The target is phage tail protein X, from Bacteria; the sequence used here may be a single domain of it. The binding site centers on a strand near its N terminus and takes in neighboring strand, helix and loop residues. The binder is an antibody Fv with a heavy chain (HC) and a light chain (LC).

Target sequence: MSVMYRTKQADVLDAVVFKYYDGQPGALEQVLDANKGIADYGAILPAGVEIDFPELPKPSVKESVRLW

Starting design: VH: EVQLVESGGGLVQPGGSLRLSCAASGFTFSKFIMNWVRQAPGKGLEWVGEIKSEGSTYTTHYAESVKGRFTISRDDSKNSLYLQMNSLKTEDTAVYYCARGRPKDLYFFVKGESYSPWGQGTTVTVSS VL: DIVMTQTPLSLSVTPGQPASISCKSSQSLLHDDGVDYLNWVLQKPGQSPQRLIYEASRRASGVPDRFSGSGSGTDFTLKISRVEAEDVGVYYCMQNLGPLTFGQGTKLEIK

Predicted starting complex, target first:
Amino acid sequence: MSVMYRTKQADVLDAVVFKYYDGQPGALEQVLDANKGIADYGAILPAGVEIDFPELPKPSVKESVRLW
Amino acid sequence: EVQLVESGGGLVQPGGSLRLSCAASGFTFSKFIMNWVRQAPGKGLEWVGEIKSEGSTYTTHYAESVKGRFTISRDDSKNSLYLQMNSLKTEDTAVYYCARGRPKDLYFFVKGESYSPWGQGTTVTVSS
Amino acid sequence: DIVMTQTPLSLSVTPGQPASISCKSSQSLLHDDGVDYLNWVLQKPGQSPQRLIYEASRRASGVPDRFSGSGSGTDFTLKISRVEAEDVGVYYCMQNLGPLTFGQGTKLEIK
């Protein structure tokens, strides 16, 4: 299963990536890797580009160790 | 693959309450809008309500026919969707389906999805 | 609410013949991203609903290519080029531009 995004005119890729992945670190690099050639559009995207948004591991939520 | 399994249906008297559950698997549940849809016997499909994803602060919306009586919630850690139904009426008698909505909002979609983001349904009967 | 109106409400079709179902919406379903937020859903007898078409014309995975969707704005059509026995059921159009609304359903039967 693949979640896709269809761009609006003048979308900025890293802003869309940030919105979808809720700011998860490394997400932009993963999207670029899954979408070879998307960087050729530059920082501002034309409308109608379909971008694959791969599943990433959820950020690890480590329970805090409480020292009393 | 994608599965949605509803449970919690049953027979209840008018004015009563039920809580329906939907267990989700095969997709990143927390990224999707989730819906409840119902179908009265011999009738068509009727939207009950939606709950948005965490990125949209879990905002809920309801059909006018159930507003104030039904509450939708979700627990993303358990991949579960819920419908709390209070003050039930005979016209609430239906099969209740949970249905996967869009990922996030309008500009996102799922490519190549097979058959369904719908469950098999759970039956609620409201009768004296 | 966006009202969805289907015609016809029932069809009886000889196997191998085409079928066509119309859906009209009270508001345009074409969003500013160039997408029509119109879906076709089939409910086979005794089963839960299953999506056939999304974005007016895109087939869901596993849906045979004899199913096709067309139209834009407020007028949409589902076509089945050659009806088979497994196609029996009730077909609904559904919009997901806003809170979901459904057409009344079209029951397809085999003659």

Binder residues carry an HC or LC label, and numbering is sequential along each chain, not by an antibody scheme. All structures and effects on binding here are computational predictions, not measurements.

In the starting model, CDR-H3 runs along the target strand. HC Tyr107, HC Phe109 and HC Lys111 make backbone hydrogen bonds with target Arg6, Met4 and Ser2, respectively, and the side chains between them rest on the target surface. CDR-H1 reaches target Met1, Tyr20, Asp22 and Glu55, while the light chain meets target Arg6 and Glu50. Each trial is compared with the parent sequence, meaning the best design up to that point.

Trial 1 makes HC p.Phe108Ile, and versus the parent sequence this variant is probably the weaker binder. HC Phe108, in CDR-H3, lies against a hydrophobic patch formed by target Val3, Tyr5, Tyr20 and Phe53. With isoleucine, the complex is no longer modelled with confidence. Hydrophobicity alone seems insufficient, perhaps because a smaller, branched side chain cannot cover the patch as a flat ring does.

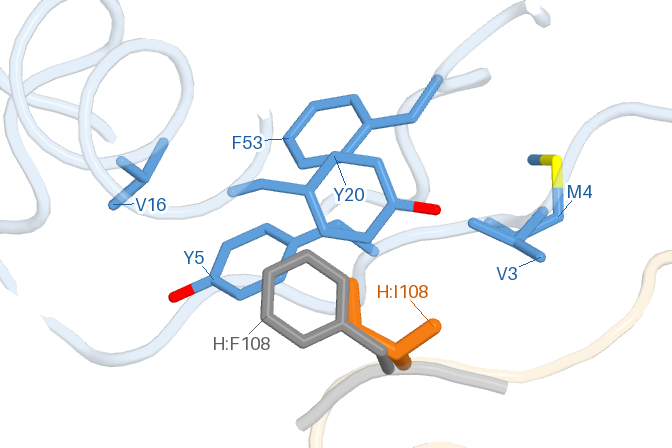
HC p.Phe108Ile is shown with the old side chain in gray, the new one in orange and target residues, including Val3, Tyr5, Tyr20 and Phe53, in blue. The close-ups each come from a single predicted structure, whose polar contacts are dashed; the description keeps to bonds found in a majority of the models.

Trial 2 is HC p.Val110Gln, and its predicted consequence is greatly weakened binding. HC Val110, also in CDR-H3, rests against target Met1, whereas the variant has no reliable placement on the target. A polar amide is plausibly a poor partner for the nonpolar methionine side chain.

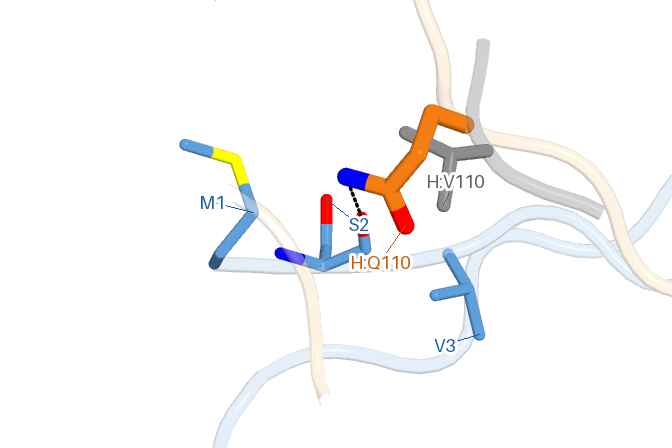
HC p.Val110Gln is shown beside target Met1, Ser2 and Val3.

Trial 3 tries HC p.Val110Gly, and per the model, binding moves sharply downward relative to the parent sequence. Glycine removes the side chain that meets target Met1, and no dependable binding geometry emerges. Both lost packing and a more flexible backbone could contribute.

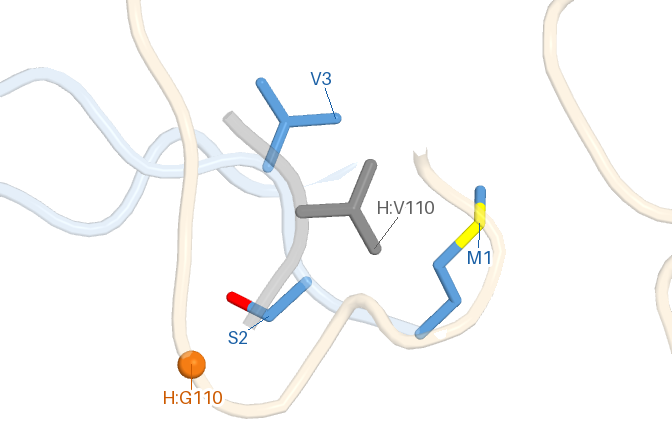
The HC p.Val110Gly variant is laid onto the earlier design's pose, with target Met1, Ser2 and Val3.

Trial 4 checks HC p.Pro103Leu/p.Tyr107Met in silico, and it looks like a binder downgrade. In the parent CDR-H3, HC Pro103 touches target Val3, and HC Tyr107 lies against target Tyr5 and Lys8 while pairing with the Arg6 backbone. The variant's pose is uncertain. It gives up both a loop-stiffening proline and an aromatic ring, and the cost cannot be assigned to either alone.

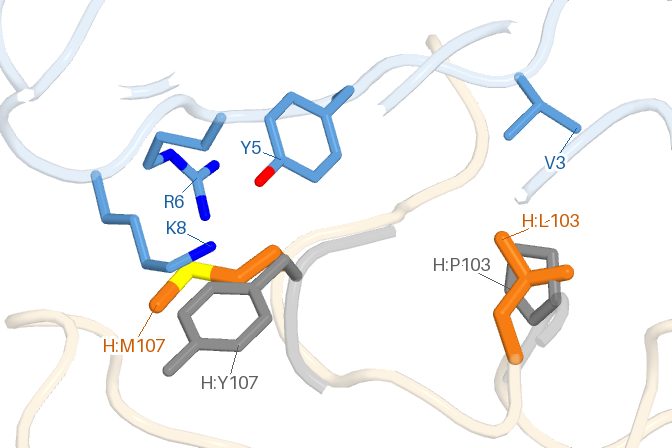
HC p.Pro103Leu/p.Tyr107Met is shown with target Val3, Tyr5, Arg6 and Lys8.

In trial 5, with HC p.Phe109Tyr/p.Val110Leu, the binder's predicted hold on the target is weaker. HC Phe109 lies across target Met4, Arg6 and Glu50, and HC Val110 meets target Met1. Although the edits add only a hydroxyl and a carbon, the model cannot place the variant with confidence. This suggests a close fit along this part of CDR-H3, without showing which edit disturbs it.

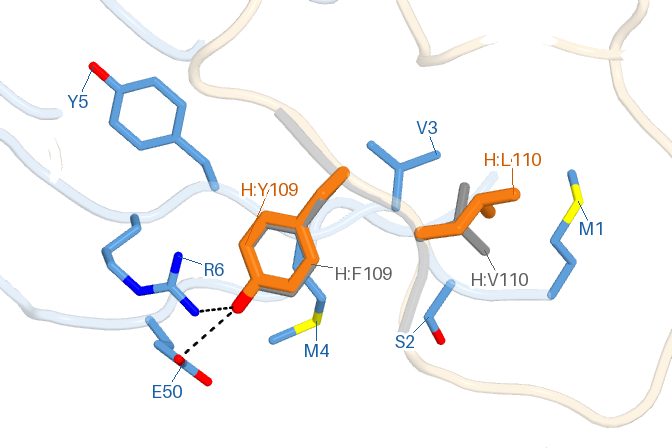
HC p.Phe109Tyr/p.Val110Leu is shown with target Met1 through Arg6 and Glu50.

Trial 6 makes HC p.Val110Tyr, which is probably a weaker binder than the parent sequence. The valine contact with target Met1 again gives way to an uncertain pose. The penalty is smaller than with glutamine or glycine, so the ring may supply some useful nonpolar surface while fitting less well than compact valine.

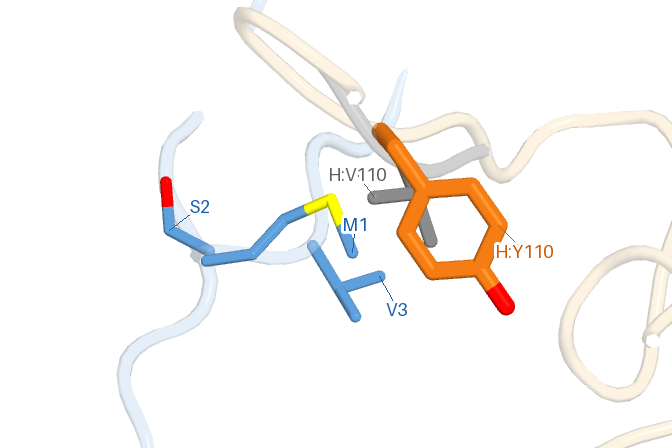
HC p.Val110Tyr is shown beside target Met1, Ser2 and Val3.

Trial 7 is HC p.Leu106Phe/p.Ser114Thr, and its computed consequence is greatly strengthened binding. Neither CDR-H3 position makes lasting contact with the target, before or after. Elsewhere, HC Tyr107 gains packing against target Arg6, while HC Pro103 leaves target Val3, HC Lys104 stops packing against target Tyr20, and HC Asp105 loses its salt bridge to target Lys19. The edits may favor a loop shape that suits the strand, but the contacts do not establish this. Both are carried forward in the new parent sequence.

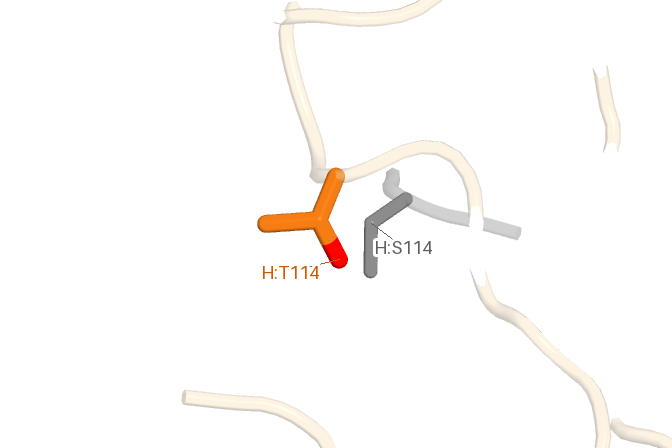
HC p.Ser114Thr is shown, with no target residue close enough to draw.

Trial 8 tries HC p.Phe32Val, and modelled binding moves steeply downward from the parent sequence. HC Phe32, in CDR-H1, sits against target Val3 in this parent, and the variant yields no trustworthy pose. Valine is still hydrophobic, but probably lacks the reach and surface of the ring.

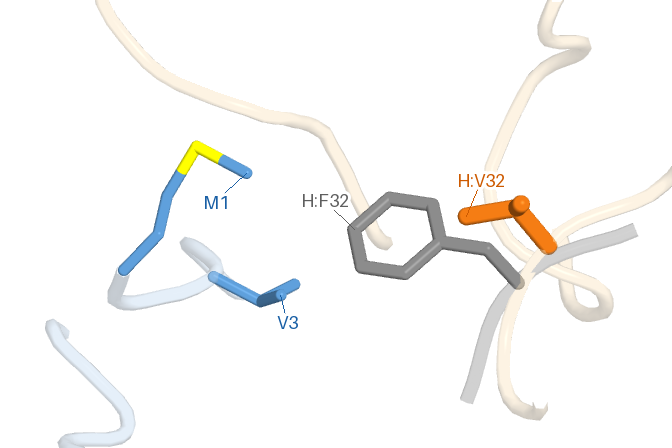
HC p.Phe32Val is shown with target Met1 and Val3.

Trial 9 checks HC p.Lys31Ser in silico, and it comes out as a downgrade. HC Lys31, in CDR-H1, lies along target Tyr20, hydrogen bonds to its backbone and forms a salt bridge with target Asp22. Serine keeps none of these contacts, presumably because it has neither the length nor the positive charge.

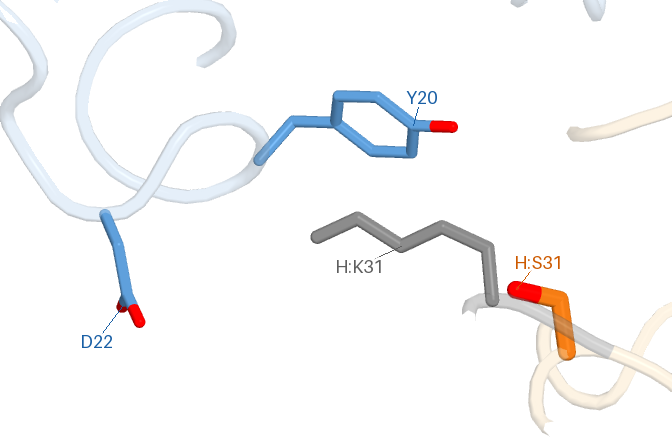
HC p.Lys31Ser is shown with target Tyr20 and Asp22.

In trial 10, with HC p.Gly101Asp/p.Phe106Leu, the binder's hold on the target is predicted to be much weaker. Neither CDR-H3 position engages the target in either design. HC Pro103 and HC Lys104 regain their packing against target Val3 and Tyr20, respectively, while HC Tyr107 loses its packing against target Arg6 and HC Phe108 leaves target Val3. This partly undoes the shifts of trial 7, consistent with HC Phe106 shaping the loop, but the new aspartate could also be responsible.

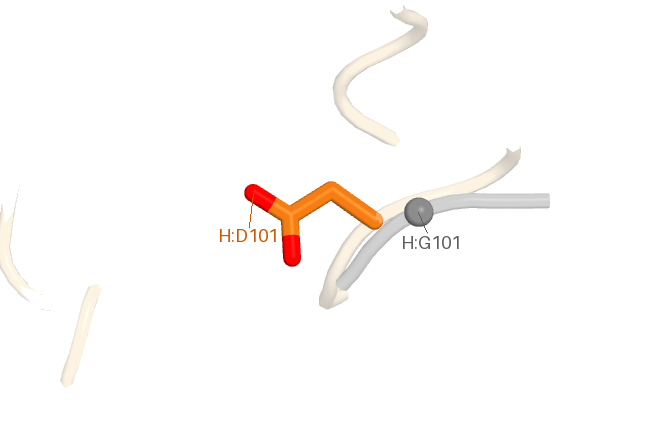
HC p.Gly101Asp is shown, with no target residue near enough to include.

Trial 11 makes HC p.Lys52Glu/LC p.Gly34Leu, and versus the parent sequence it is probably about as good a binder. These positions, in CDR-H2 and CDR-L1, stay out of steady contact with the target. The salt bridge from HC Lys31 to target Asp22 disappears, hinting that this bridge alone is not decisive. The edits are not carried forward.

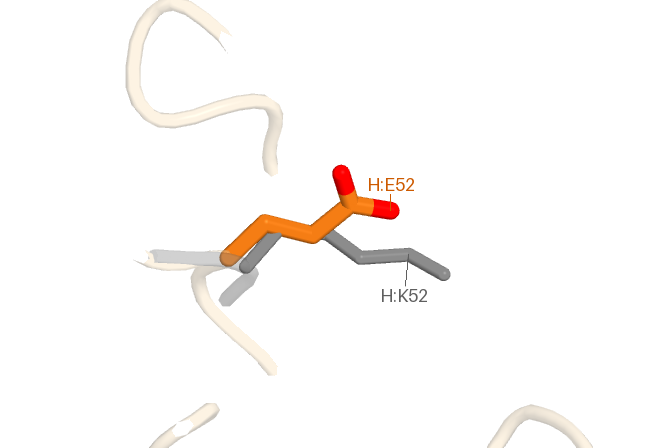
HC p.Lys52Glu is shown, with no target residue within drawing range.

Trial 12 is HC p.Glu113Phe, and its expected consequence is much weaker binding. HC Glu113, in CDR-H3, only grazes target Met1, and phenylalanine finds no stable contact. HC Tyr107 also loses its packing against target Arg6. So little direct contact hardly explains so large a loss, and an effect on loop conformation is one possibility.

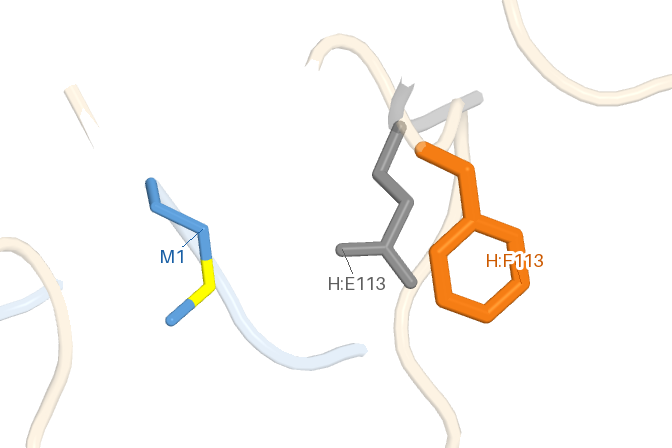
HC p.Glu113Phe is shown near target Met1.

Trial 13 tries HC p.Glu54Asp, and per the model, binding moves upward relative to the parent sequence. The edit shortens a CDR-H2 side chain while keeping its negative charge. Neither version has a persistent target contact and no change appears elsewhere, so the contacts do not explain the gain. The edit joins those of trial 7 in the parent sequence.

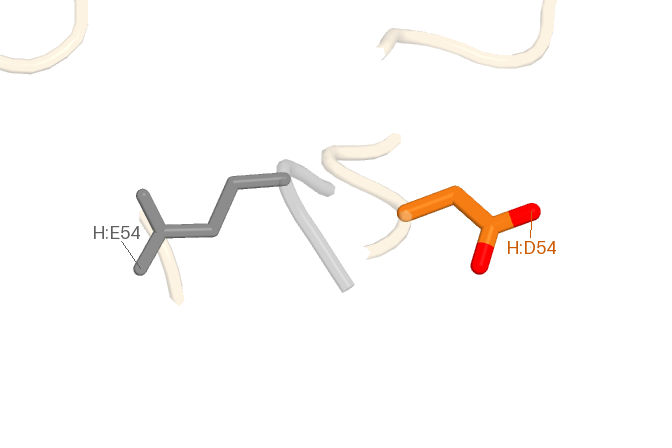
HC p.Glu54Asp is shown with the old binder laid onto the new pose and no target residue close enough to draw.

Trial 14 checks HC p.Phe109Ile in silico, and it looks like a step down in binding. Isoleucine keeps the backbone hydrogen bond to target Met4 and the packing against Met4 and Arg6, but no longer reaches target Glu50. LC Arg58 also loses its salt bridge to that glutamate, while LC Asp33 gains a backbone hydrogen bond to target Arg6. The ring seems useful for spanning from the paired strand across to target Glu50.

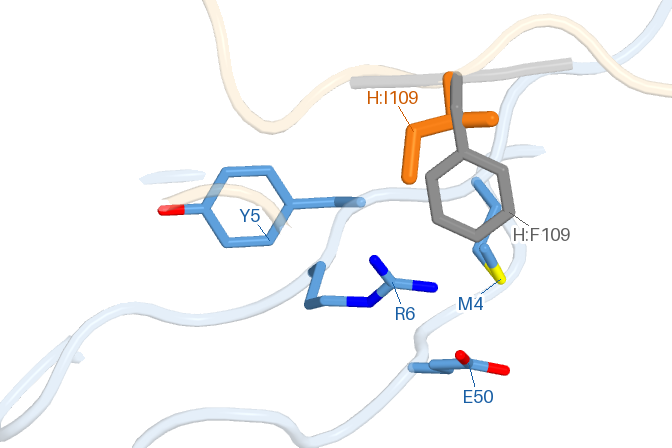
HC p.Phe109Ile is shown with target Met4, Tyr5, Arg6 and Glu50.

In trial 15, with HC p.Phe108Asp, the binder's computed hold on the target is far weaker. The ring that covers target Val3, Tyr5, Tyr20 and Phe53 is gone, and the model finds no convincing pose. Burying a carboxylate in a hydrophobic patch is costly, which may explain why the drop is larger than with isoleucine.

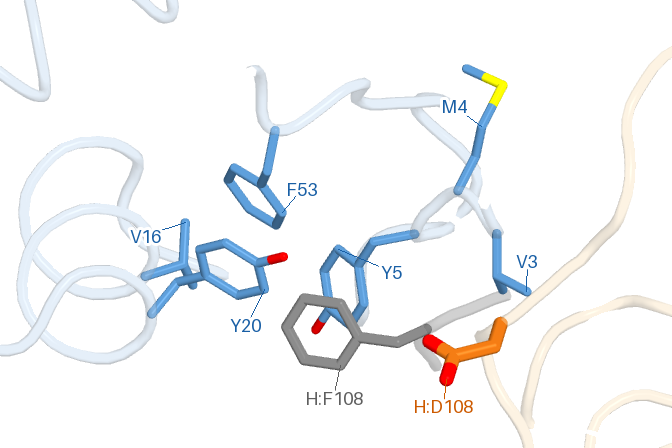
HC p.Phe108Asp is shown among target residues including Val3, Tyr5, Tyr20 and Phe53.

Trial 16 makes HC p.Gly101Asp/LC p.Tyr37Pro, and against the parent sequence it is likely the weaker binder. Neither the CDR-H3 position nor the CDR-L1 position holds a target contact before or after. Target Arg6 gains a salt bridge from LC Asp33 and packing from LC Val35, so the contacts do not account for the decline. Removing a glycine or adding a proline restricts the backbone, and either could strain its loop.

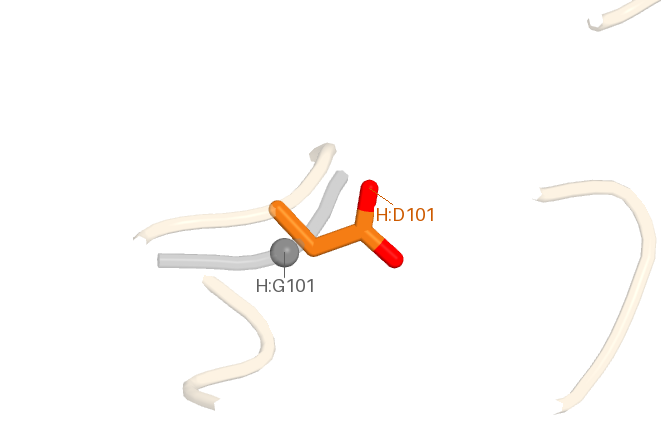
HC p.Gly101Asp is shown, with no target residue close enough to appear.

Trial 17 is LC p.Val35Phe/p.Tyr37Pro, and its predicted consequence is severely weakened binding. In CDR-L1, LC Val35 only brushes target Arg6, whereas phenylalanine packs against it. LC Asp33 adds packing and a salt bridge to the same arginine, and LC position 37 still has no steady contact. Added contacts thus need not mean a better design. The proline shared with trial 16 is a suspect, but it is never tested alone.

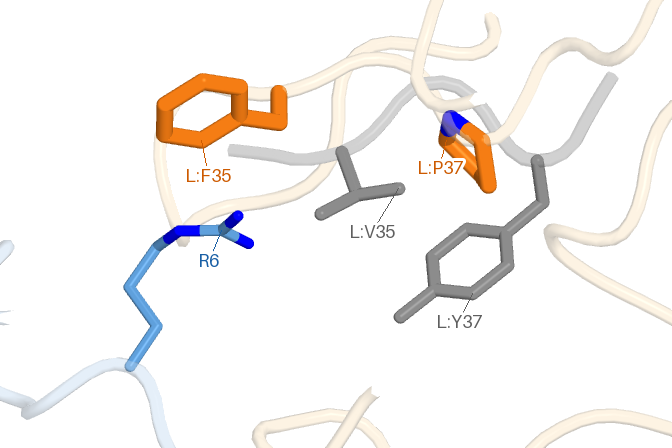
LC p.Val35Phe/p.Tyr37Pro is shown with target Arg6.

Trial 18 tries HC p.Phe32Glu/p.Phe109Met, and per the model, binding falls far below that of the parent sequence. HC Phe32 now rests on target Met1 and Val3, and glutamate loses both. HC Met109 keeps the backbone bond to target Met4 and the packing against Met4 and Arg6 but, like isoleucine, misses target Glu50. Both losses echo earlier single edits, though their shares cannot be separated here.

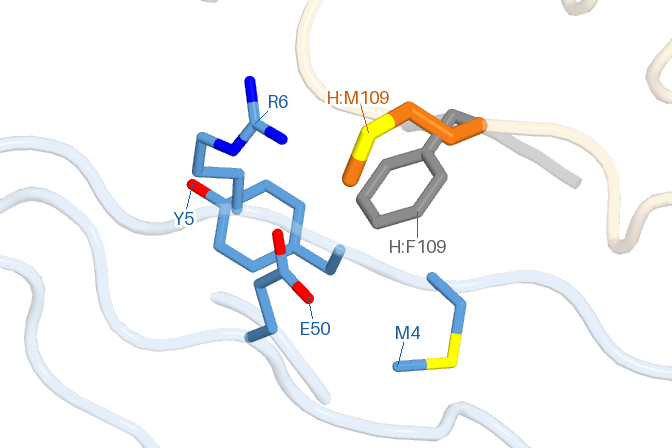
HC p.Phe109Met is shown with target Met4, Tyr5, Arg6 and Glu50.

The best design overall is that of trial 13, carrying HC p.Glu54Asp/p.Leu106Phe/p.Ser114Thr. It is predicted to bind far better than the starting design, and its interface is modelled with confidence.

Final design: VH: EVQLVESGGGLVQPGGSLRLSCAASGFTFSKFIMNWVRQAPGKGLEWVGEIKSDGSTYTTHYAESVKGRFTISRDDSKNSLYLQMNSLKTEDTAVYYCARGRPKDFYFFVKGETYSPWGQGTTVTVSS VL: DIVMTQTPLSLSVTPGQPASISCKSSQSLLHDDGVDYLNWVLQKPGQSPQRLIYEASRRASGVPDRFSGSGSGTDFTLKISRVEAEDVGVYYCMQNLGPLTFGQGTKLEIK

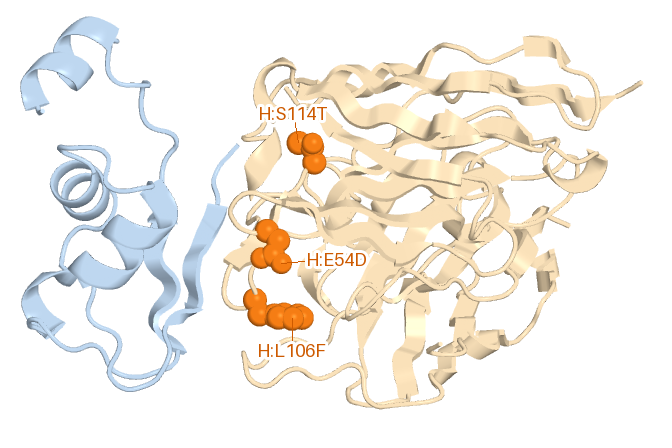
The whole final complex is shown with the target in pale blue, the binder in pale orange and the side chains that differ from the start as orange spheres.

Against this target, the predictions favor a CDR-H3 that pairs its backbone with target Met4 and Arg6 and covers the surrounding surface with rings. Phenylalanine is preferred at HC 108, on the patch of target Val3, Tyr5, Tyr20 and Phe53, and at HC 109, where it reaches target Glu50. A compact, nonpolar valine at HC 110 suits target Met1. HC Tyr107 covers target Tyr5 and Lys8, though its contribution is not isolated. In CDR-H1, the predictions favor a ring at HC 32 for target Met1 and Val3, and a long, positive lysine at HC 31 for target Tyr20 and Asp22. HC Phe27 and HC Lys111 add packing, and LC Glu55 and LC Arg58 form salt bridges with target Arg6 and Glu50, respectively, but these positions are untested.

The predicted gains come from positions without steady target contact: aspartate at HC 54, and phenylalanine at HC 106 together with threonine at HC 114. The predictions argue against shrinking or charging the interface rings, shortening HC Lys31, replacing HC Val110, or putting phenylalanine at HC 113. Aspartate at HC 101 and proline at LC 37 also look best avoided, although that evidence comes only from combined edits.